# Side-chain swaps in a nanobody against redox-active disulfide protein 2

The target was redox-active disulfide protein 2, or a domain of it: MEIKVLGPGCANCEKMAEMAKKAVKELGIEAKIEKVSDIQEIMKYTMSTPGLVVNGRLKHSGKPLPSPEKVKELIKSEM

The starting nanobody, numbered sequentially along the chain: QVQLVESGGGSVQAGGSLRLSCVASGDTDSISDMGWFRQAPGKEREGVAALDVDDGDTYYADSVKGRFTVSLDNAKNTVYLQMNSLKPEDTALYYCAANERGVVDTDGSRPIAYWGQGTQVTVSA

In silico complex, binder last:
Amino acid sequence: MEIKVLGPGCANCEKMAEMAKKAVKELGIEAKIEKVSDIQEIMKYTMSTPGLVVNGRLKHSGKPLPSPEKVKELIKSEM
Amino acid sequence: QVQLVESGGGSVQAGGSLRLSCVASGDTDSISDMGWFRQAPGKEREGVAALDVDDGDTYYADSVKGRFTVSLDNAKNTVYLQMNSLKPEDTALYYCAANERGVVDTDGSRPIAYWGQGTQVTVSA
Repeated sequence: MEIKVLGPGCANCEKMAEMAKKAVKELGIEAKIEKVSDIQEIMKYTMSTPGLVVNGRLKHSGKPLPSPEKVKELIKSEM
Repeated sequence: QVQLVESGGGSVQAGGSLRLSCVASGDTDSISDMGWFRQAPGKEREGVAALDVDDGDTYYADSVKGRFTVSLDNAKNTVYLQMNSLKPEDTALYYCAANERGVVDTDGSRPIAYWGQGTQVTVSA
């Protein structure tokens, strides 16, 4: 499983990445988590950050951040 | 519905400056993000700069960082792109784009909700 956290290095992007790490651990899956800060790459998915991409599909875009439980649900939906 | 109208394109010599404007009209309270894309002949359209309307956060493509500045005049619902130190490689059709407020859970990408018609920028050596 590949997970991308989209953001130009903001506090919300760091929080999203932390929530994704916890979700992967709790689900007991192996996933590569990547922070994407390249603006040209982010804009291929969305203009509205923070973004969560799972297996090449955008699962969350915009503010406010989802709850940790929602992040886990979004990742689980791609299992 | 939101309409976006660009202006300010033109021809300049390398090293010159231009300022693009994009005026938003209609349901402008629904807009959370505004930005600029460009497309050169034979290339894919690419993001250039964007701005969060609510908190003023901005971000830029690496190729324009330090040369281009995006800014917002809330009173006029207008976003600007100040382009300095222009290069022939900046030659493109420049588009204004906007997205509506809200969190979106999608299965791929978040399509841009509104596009302008484009304004041509030509930079000669």

All structures and binding effects here were computed, and none was tested experimentally.

## Round 1: D52Q+T106E+R110H

With D52Q+T106E+R110H, the binder was predicted to engage the target less well, so the starting design stayed. In CDR2, Q52 traded a salt bridge to target K63 for a hydrogen bond to target T49. In CDR3, E106 lost a hydrogen bond to the target's L58 backbone, and H110 only grazed target K44, whereas arginine had bonded to target Y45 and S61. Any of these losses could have mattered.

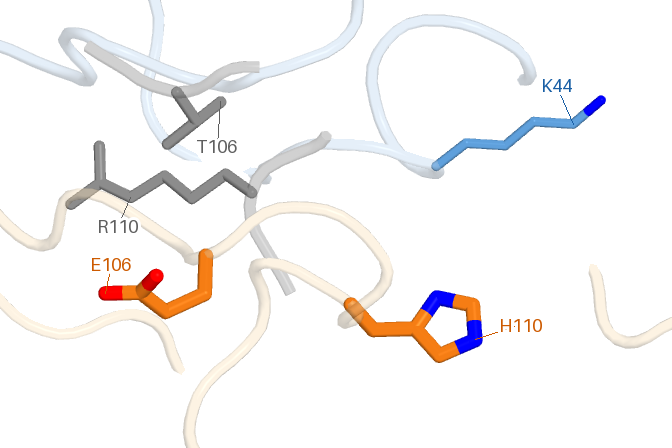
R110H and T106E near target K44, with the old binder laid onto the new pose, old side chains gray, new ones orange and target residues blue. Here and below, any dashes link polar atoms that lie close in one sampled model; some don't hold up in repeat predictions, and the text doesn't count them.

## Round 2: A50L

For the A50L variant, predicted affinity rose, and it became the best design so far. Both alanine and leucine at this CDR2 position rested against target M47, and the backbone of binder G47 gained a hydrogen bond to target Q40. The larger nonpolar side chain may have fitted the methionine more snugly.

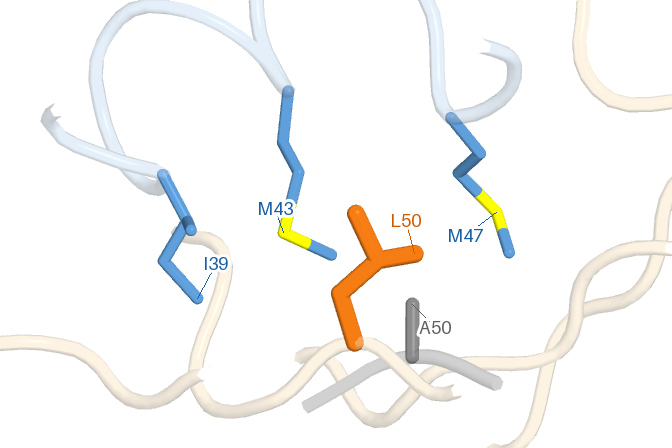
A50L with target I39, M43 and M47.

## Round 3: N99R

Between the best design so far and N99R, the model favored the former by a wide margin. The CDR3 asparagine had hydrogen-bonded to target S48, while the arginine variant could not be placed reliably on the target. A long, charged side chain probably could not be accommodated here.

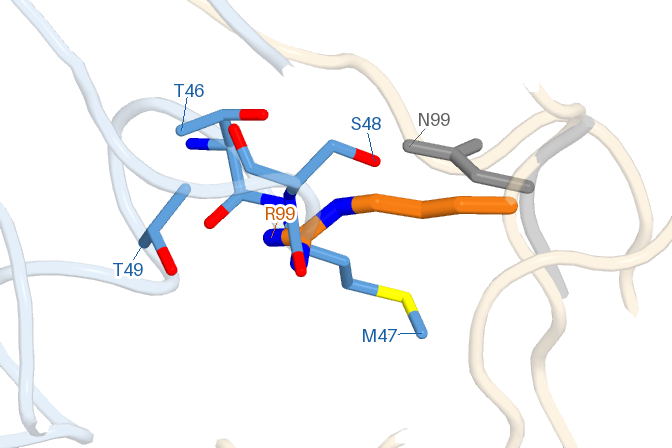
N99R with target T46, M47, S48 and T49, the variant laid onto the earlier design's pose.

## Round 4: D33N

Modeled binding moved upward after D33N, which was carried forward alongside A50L. In CDR1, N33 kept aspartate's contacts with target M47 and S48 and added a hydrogen bond to the M47 backbone. Binder N99 also gained bonds to target T46 and the M47 and S48 backbone, although binder D105 lost its salt bridge to target K70. Unlike aspartate, asparagine is neutral and can donate hydrogen bonds, which plausibly suited this uncharged loop.

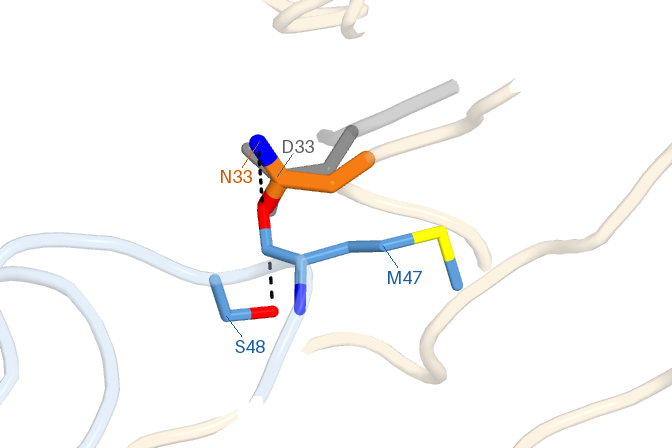
D33N with target M47 and S48.

## Round 5: M34F+D52S+S109T

Given M34F+D52S+S109T, predicted binding dropped, and the swaps were discarded. F34 in CDR1 remained marginal to target M47, and T109 in CDR3 made no lasting contact. S52 gave up the salt bridge to target K63, while binder N99 lost its bonds to target T46 and M47. The lost polar contacts offered a likely explanation, though no single swap could be blamed.

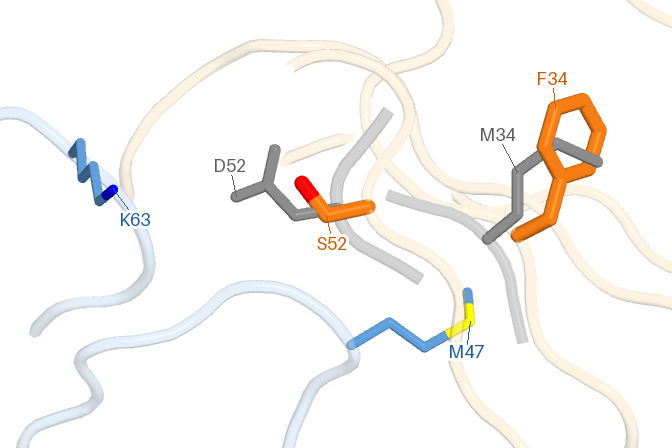
M34F and D52S with target M47 and K63.

## Round 6: S109G

S109G was expected to leave affinity about intact, and it was not adopted. Serine and glycine alike only brushed target L58, so this CDR3 side chain apparently contributed little. Binder D105 and T106 lost contacts with target H60 and K59, respectively, at no clear cost.

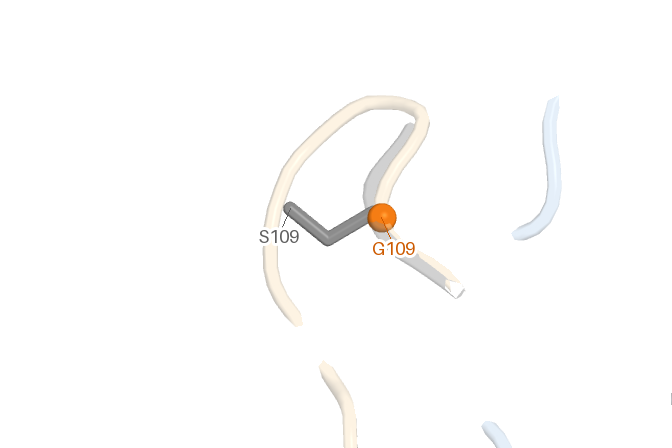
S109G, with no target residue close enough to be drawn.

## Round 7: N99Y

Taking on N99Y was predicted to impair the binder severely, so N99 stayed. Tyrosine still lay against target M47 but made none of asparagine's hydrogen bonds to target T46, M47 and S48. Framework contacts with target Q40 also disappeared. Together with round 3, this suggested that the site needed a modestly sized polar group close to the target backbone.

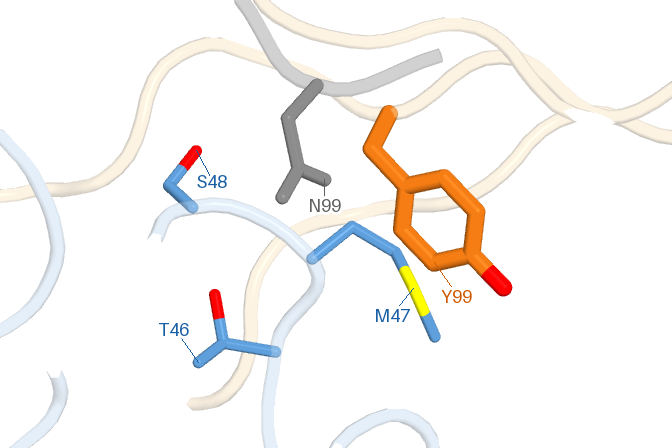
N99Y with target T46, M47 and S48.

## Round 8: D52G

For D52G, computed affinity fell sharply, and the swap was dropped. Glycine could not form the salt bridge to target K63. Binder D57 picked up a bridge to that lysine, but binder V104 lost its backbone bond to target S61, and binder E46 and A61 lost hold of target Q40. This isolated swap showed that D52 mattered in this pose, perhaps through its charge and perhaps because glycine loosened CDR2.

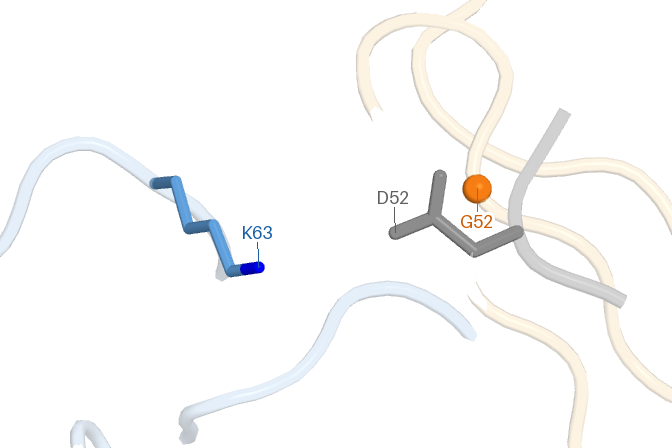
D52G with target K63.

## Round 9: Y59H

Neither Y59H nor the best design so far was clearly the stronger predicted binder, so Y59 stayed. In CDR2, histidine sat against target P8 and I39 just as tyrosine had. The smaller ring apparently covered this nonpolar patch adequately.

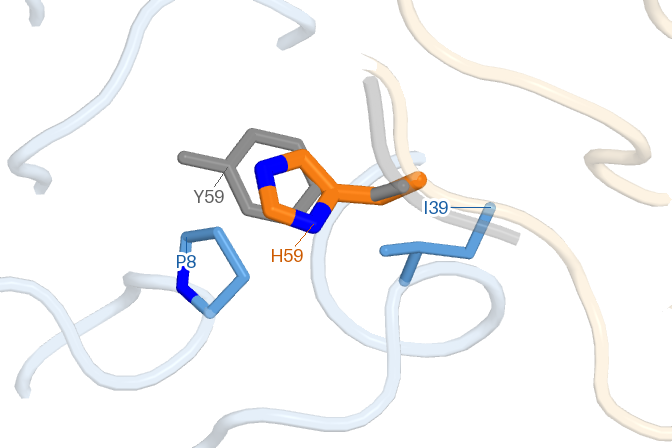
Y59H with target P8 and I39.

## Round 10: D52E+A98P+S109A

In the model, binding moved steeply downward after D52E+A98P+S109A, and none was kept. E52 preserved the salt bridge to target K63, P98 only skimmed target M47, and A109 had no stable contact. Binder N99, however, lost its bonds to target T46 and M47. Proline restricts the backbone and may have displaced its CDR3 neighbor, but it was not tested alone.

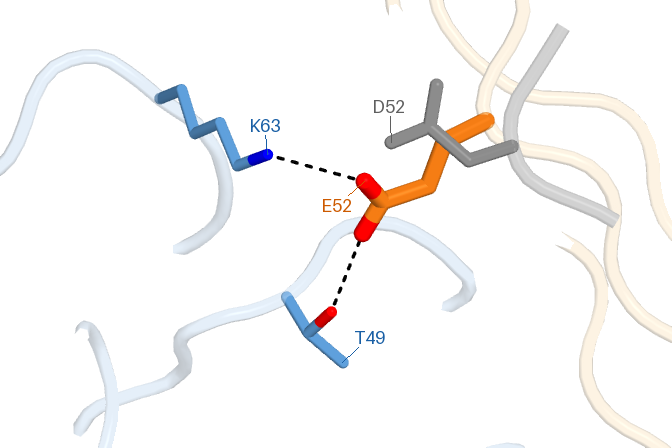
D52E with target T49 and K63.

## Round 11: S32Y+S109N+P111D

With S32Y+S109N+P111D, predicted binding declined, leaving the best design so far unchanged. Y32 in CDR1 made fuller contact with target S48, and N109 stayed peripheral. In CDR3, proline had leaned on target T46 and S61, and D111 now hydrogen-bonded to both and to the target's Y45 backbone. Yet binder N99 again lost its bonds to target T46 and M47, which the new contacts seemingly could not offset.

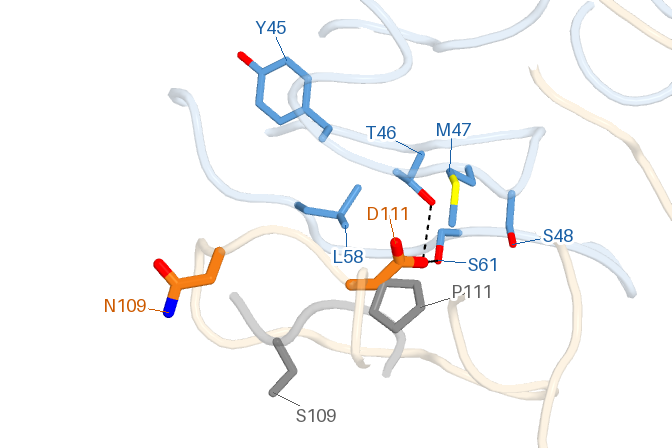
P111D and S109N with target Y45, T46, M47, S48, L58 and S61.

## Round 12: A98Q

A98Q was expected to lower affinity and was set aside. Neither side chain did more than graze target M47, but binder N33 lost its hydrogen bond to target S48, and binder D105 left target H60. The larger side chain at the base of CDR3 may have acted indirectly, by nudging the loops.

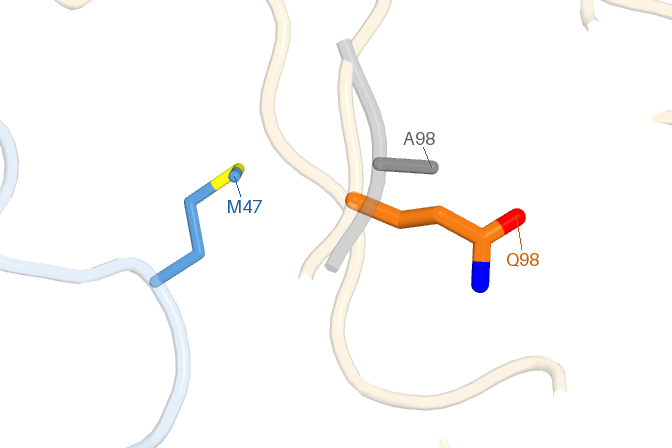
A98Q with target M47.

## Round 13: D52Y+G102P+V103N

Adopting D52Y+G102P+V103N was predicted to weaken engagement greatly, so all were rejected. Y52 replaced the salt bridge to target K63 with a hydrogen bond to target T49. In CDR3, P102 remained marginal, and N103 lost valine's contact with target K63. Backbone bonds from binder V104 and T106 to target S61 and K59 also vanished, suggesting that CDR3 had slipped along the target's strand.

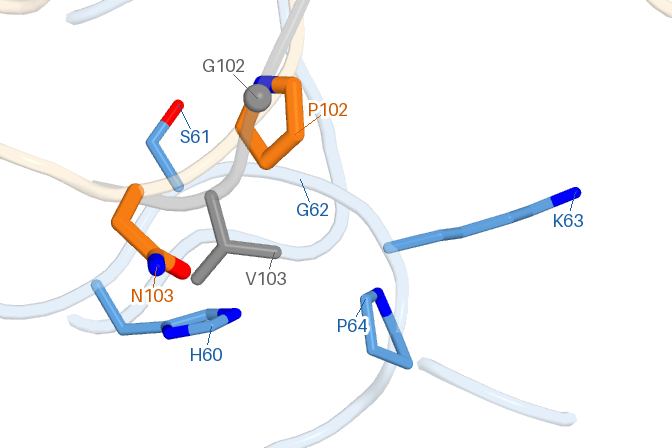
V103N and G102P with target H60, S61, G62, K63 and P64.

## Round 14: L50A+N99Q+V103A

For L50A+N99Q+V103A, predicted affinity rose, and this became the best design so far, retaining D33N while undoing A50L. The pose shifted. A50 touched target M43 as well as M47, and Q99 kept hydrogen bonds to target T46 and the M47 backbone, though not to S48. A103 left target K63 and bonded through its backbone to target S61, while binder V104 settled against target L58, K59 and H60.

Binder D52 lost its salt bridge, so that contact was evidently not essential in every pose. The gain may have come from the reseated CDR3, but it belonged to the swaps as a group.

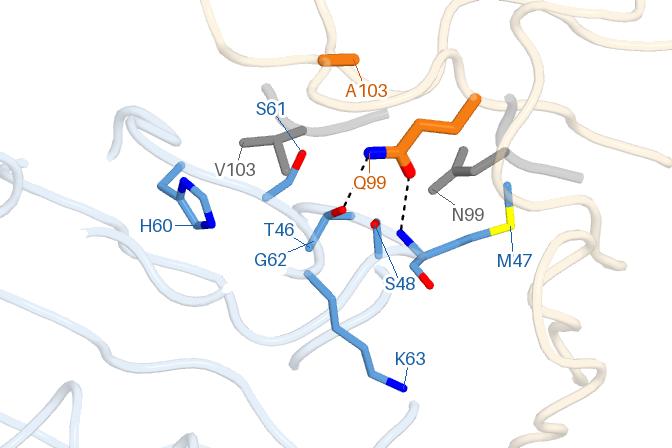
N99Q and V103A with target T46, M47, S48, H60, S61, G62 and K63.

## Round 15: A50P+A97L+D105E

Against A50P+A97L+D105E, the best design so far remained much the stronger predicted binder. P50 added contact with target I39, and L97 in CDR3 pressed more fully on target M47. E105 formed a salt bridge to target K70 but abandoned aspartate's backbone bonding to target L58. Framework contacts with target Q40 and M47 were also lost. Crowding near the methionine or release of the strand could each have contributed.

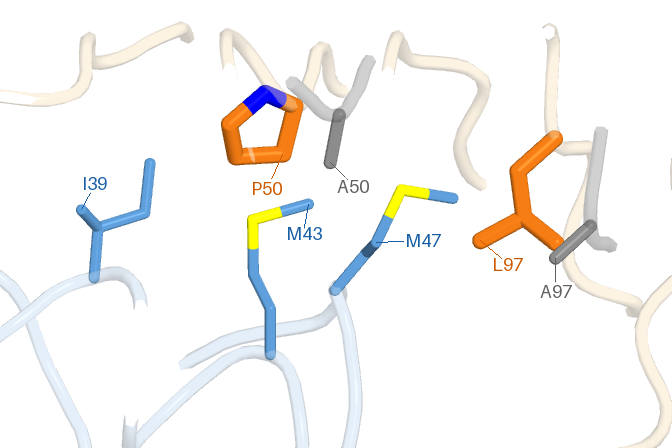
A50P and A97L with target I39, M43 and M47.

## Round 16: G35L

Modeled binding moved far downward after G35L, so glycine stayed. This CDR1 residue had only just reached target M47, and the leucine variant yielded no trustworthy complex. Having no side chain, glycine probably left room that the methionine needed.

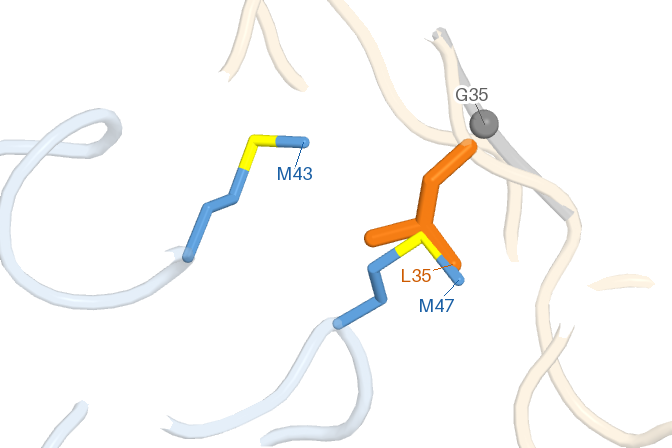
G35L with target M43 and M47, the variant laid onto the earlier design's pose.

## Round 17: D105R

Given D105R, predicted binding dropped, and D105 was retained. Aspartate had nestled against target R57 and L58 and hydrogen-bonded to the L58 backbone, whereas arginine merely brushed L58. A short acid likely suited this strand better than a long, positive side chain near target R57 and K59.

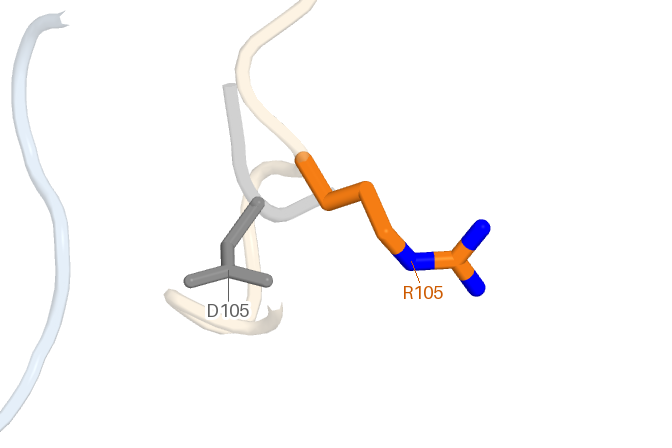
D105R, with the old binder laid onto the new pose and no target residue close enough to be drawn.

## Round 18: Q99E+T106V+R110E

Q99E+T106V+R110E was expected to lower affinity greatly and was not carried forward. E99 kept glutamine's hydrogen bonds and added bonds to target S48. Binder positions 106 and 110 had no consistent target contact before or after, yet binder D105 lost its hold on target R57 and L58. The swaps may have reshaped CDR3, or burying a charge at 99 may have been costly.

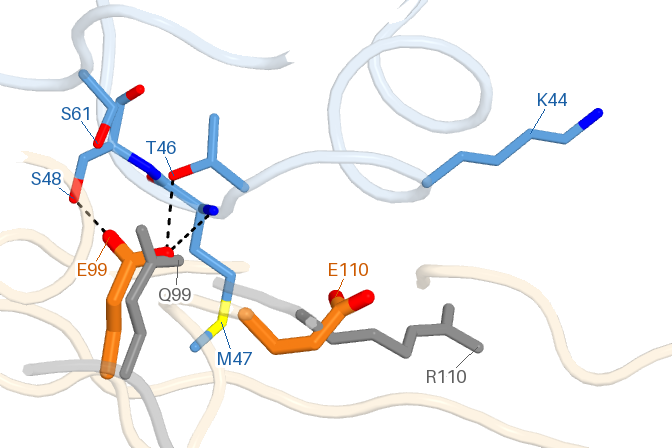
Q99E and R110E with target K44, T46, M47, S48 and S61.

## Round 19: Y59E

With Y59E, predicted engagement was roughly preserved, and Y59 stayed. Glutamate still lay against target P8 and I39, although binder A103 lost its backbone bond to target S61. Taken with round 9, this suggested that the patch did not require a ring.

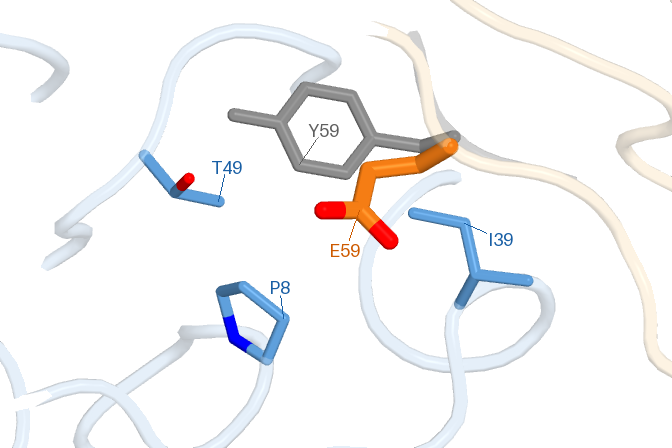
Y59E with target P8, I39 and T49.

## The final design and what this target favors

The overall best design came from round 14 and differed from the start by D33N+N99Q+V103A. It had a confidently modeled interface and was predicted to bind far better than the starting nanobody.

Its sequence was: QVQLVESGGGSVQAGGSLRLSCVASGDTDSISNMGWFRQAPGKEREGVAALDVDDGDTYYADSVKGRFTVSLDNAKNTVYLQMNSLKPEDTALYYCAAQERGAVDTDGSRPIAYWGQGTQVTVSA

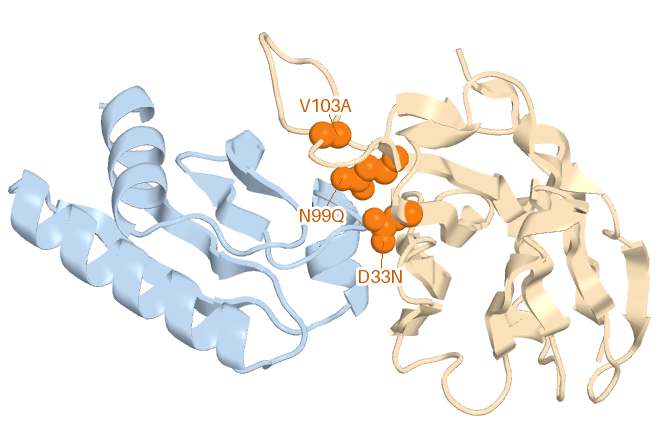
The final complex, with the target pale blue, the binder pale orange and side chains that differ from the start shown as orange spheres.

The predictions favored neutral amides facing the target's T46–S48 loop: asparagine at binder 33, and asparagine or glutamine at 99. They also favored nonpolar surroundings for target M43 and M47, supplied by binder F37, A50 and I112, with glycine leaving space at 35. Leucine at 50 helped in the earlier pose, and alanine served in the later one.

Along the target's R57–S61 strand, the favored CDR3 combined backbone hydrogen bonds from A103 and D105 with nonpolar contact from V104. Binder D55 and D57 paired with target K63, while framework E46, G47 and A61 held target Q40. Every variant that replaced binder D52 fared worse, although its salt bridge was absent from the final model. Binder 59 tolerated histidine or glutamate, and 109 tolerated glycine.

The predictions argued against leucine at binder 35, glycine at 52, glutamine at 98, arginine or tyrosine at 99, and arginine at 105. Proline swaps appeared only in unsuccessful combinations, so their own effects remained uncertain. New contacts generally did not pay when hydrogen bonds to the target's loop or strand were lost without replacement.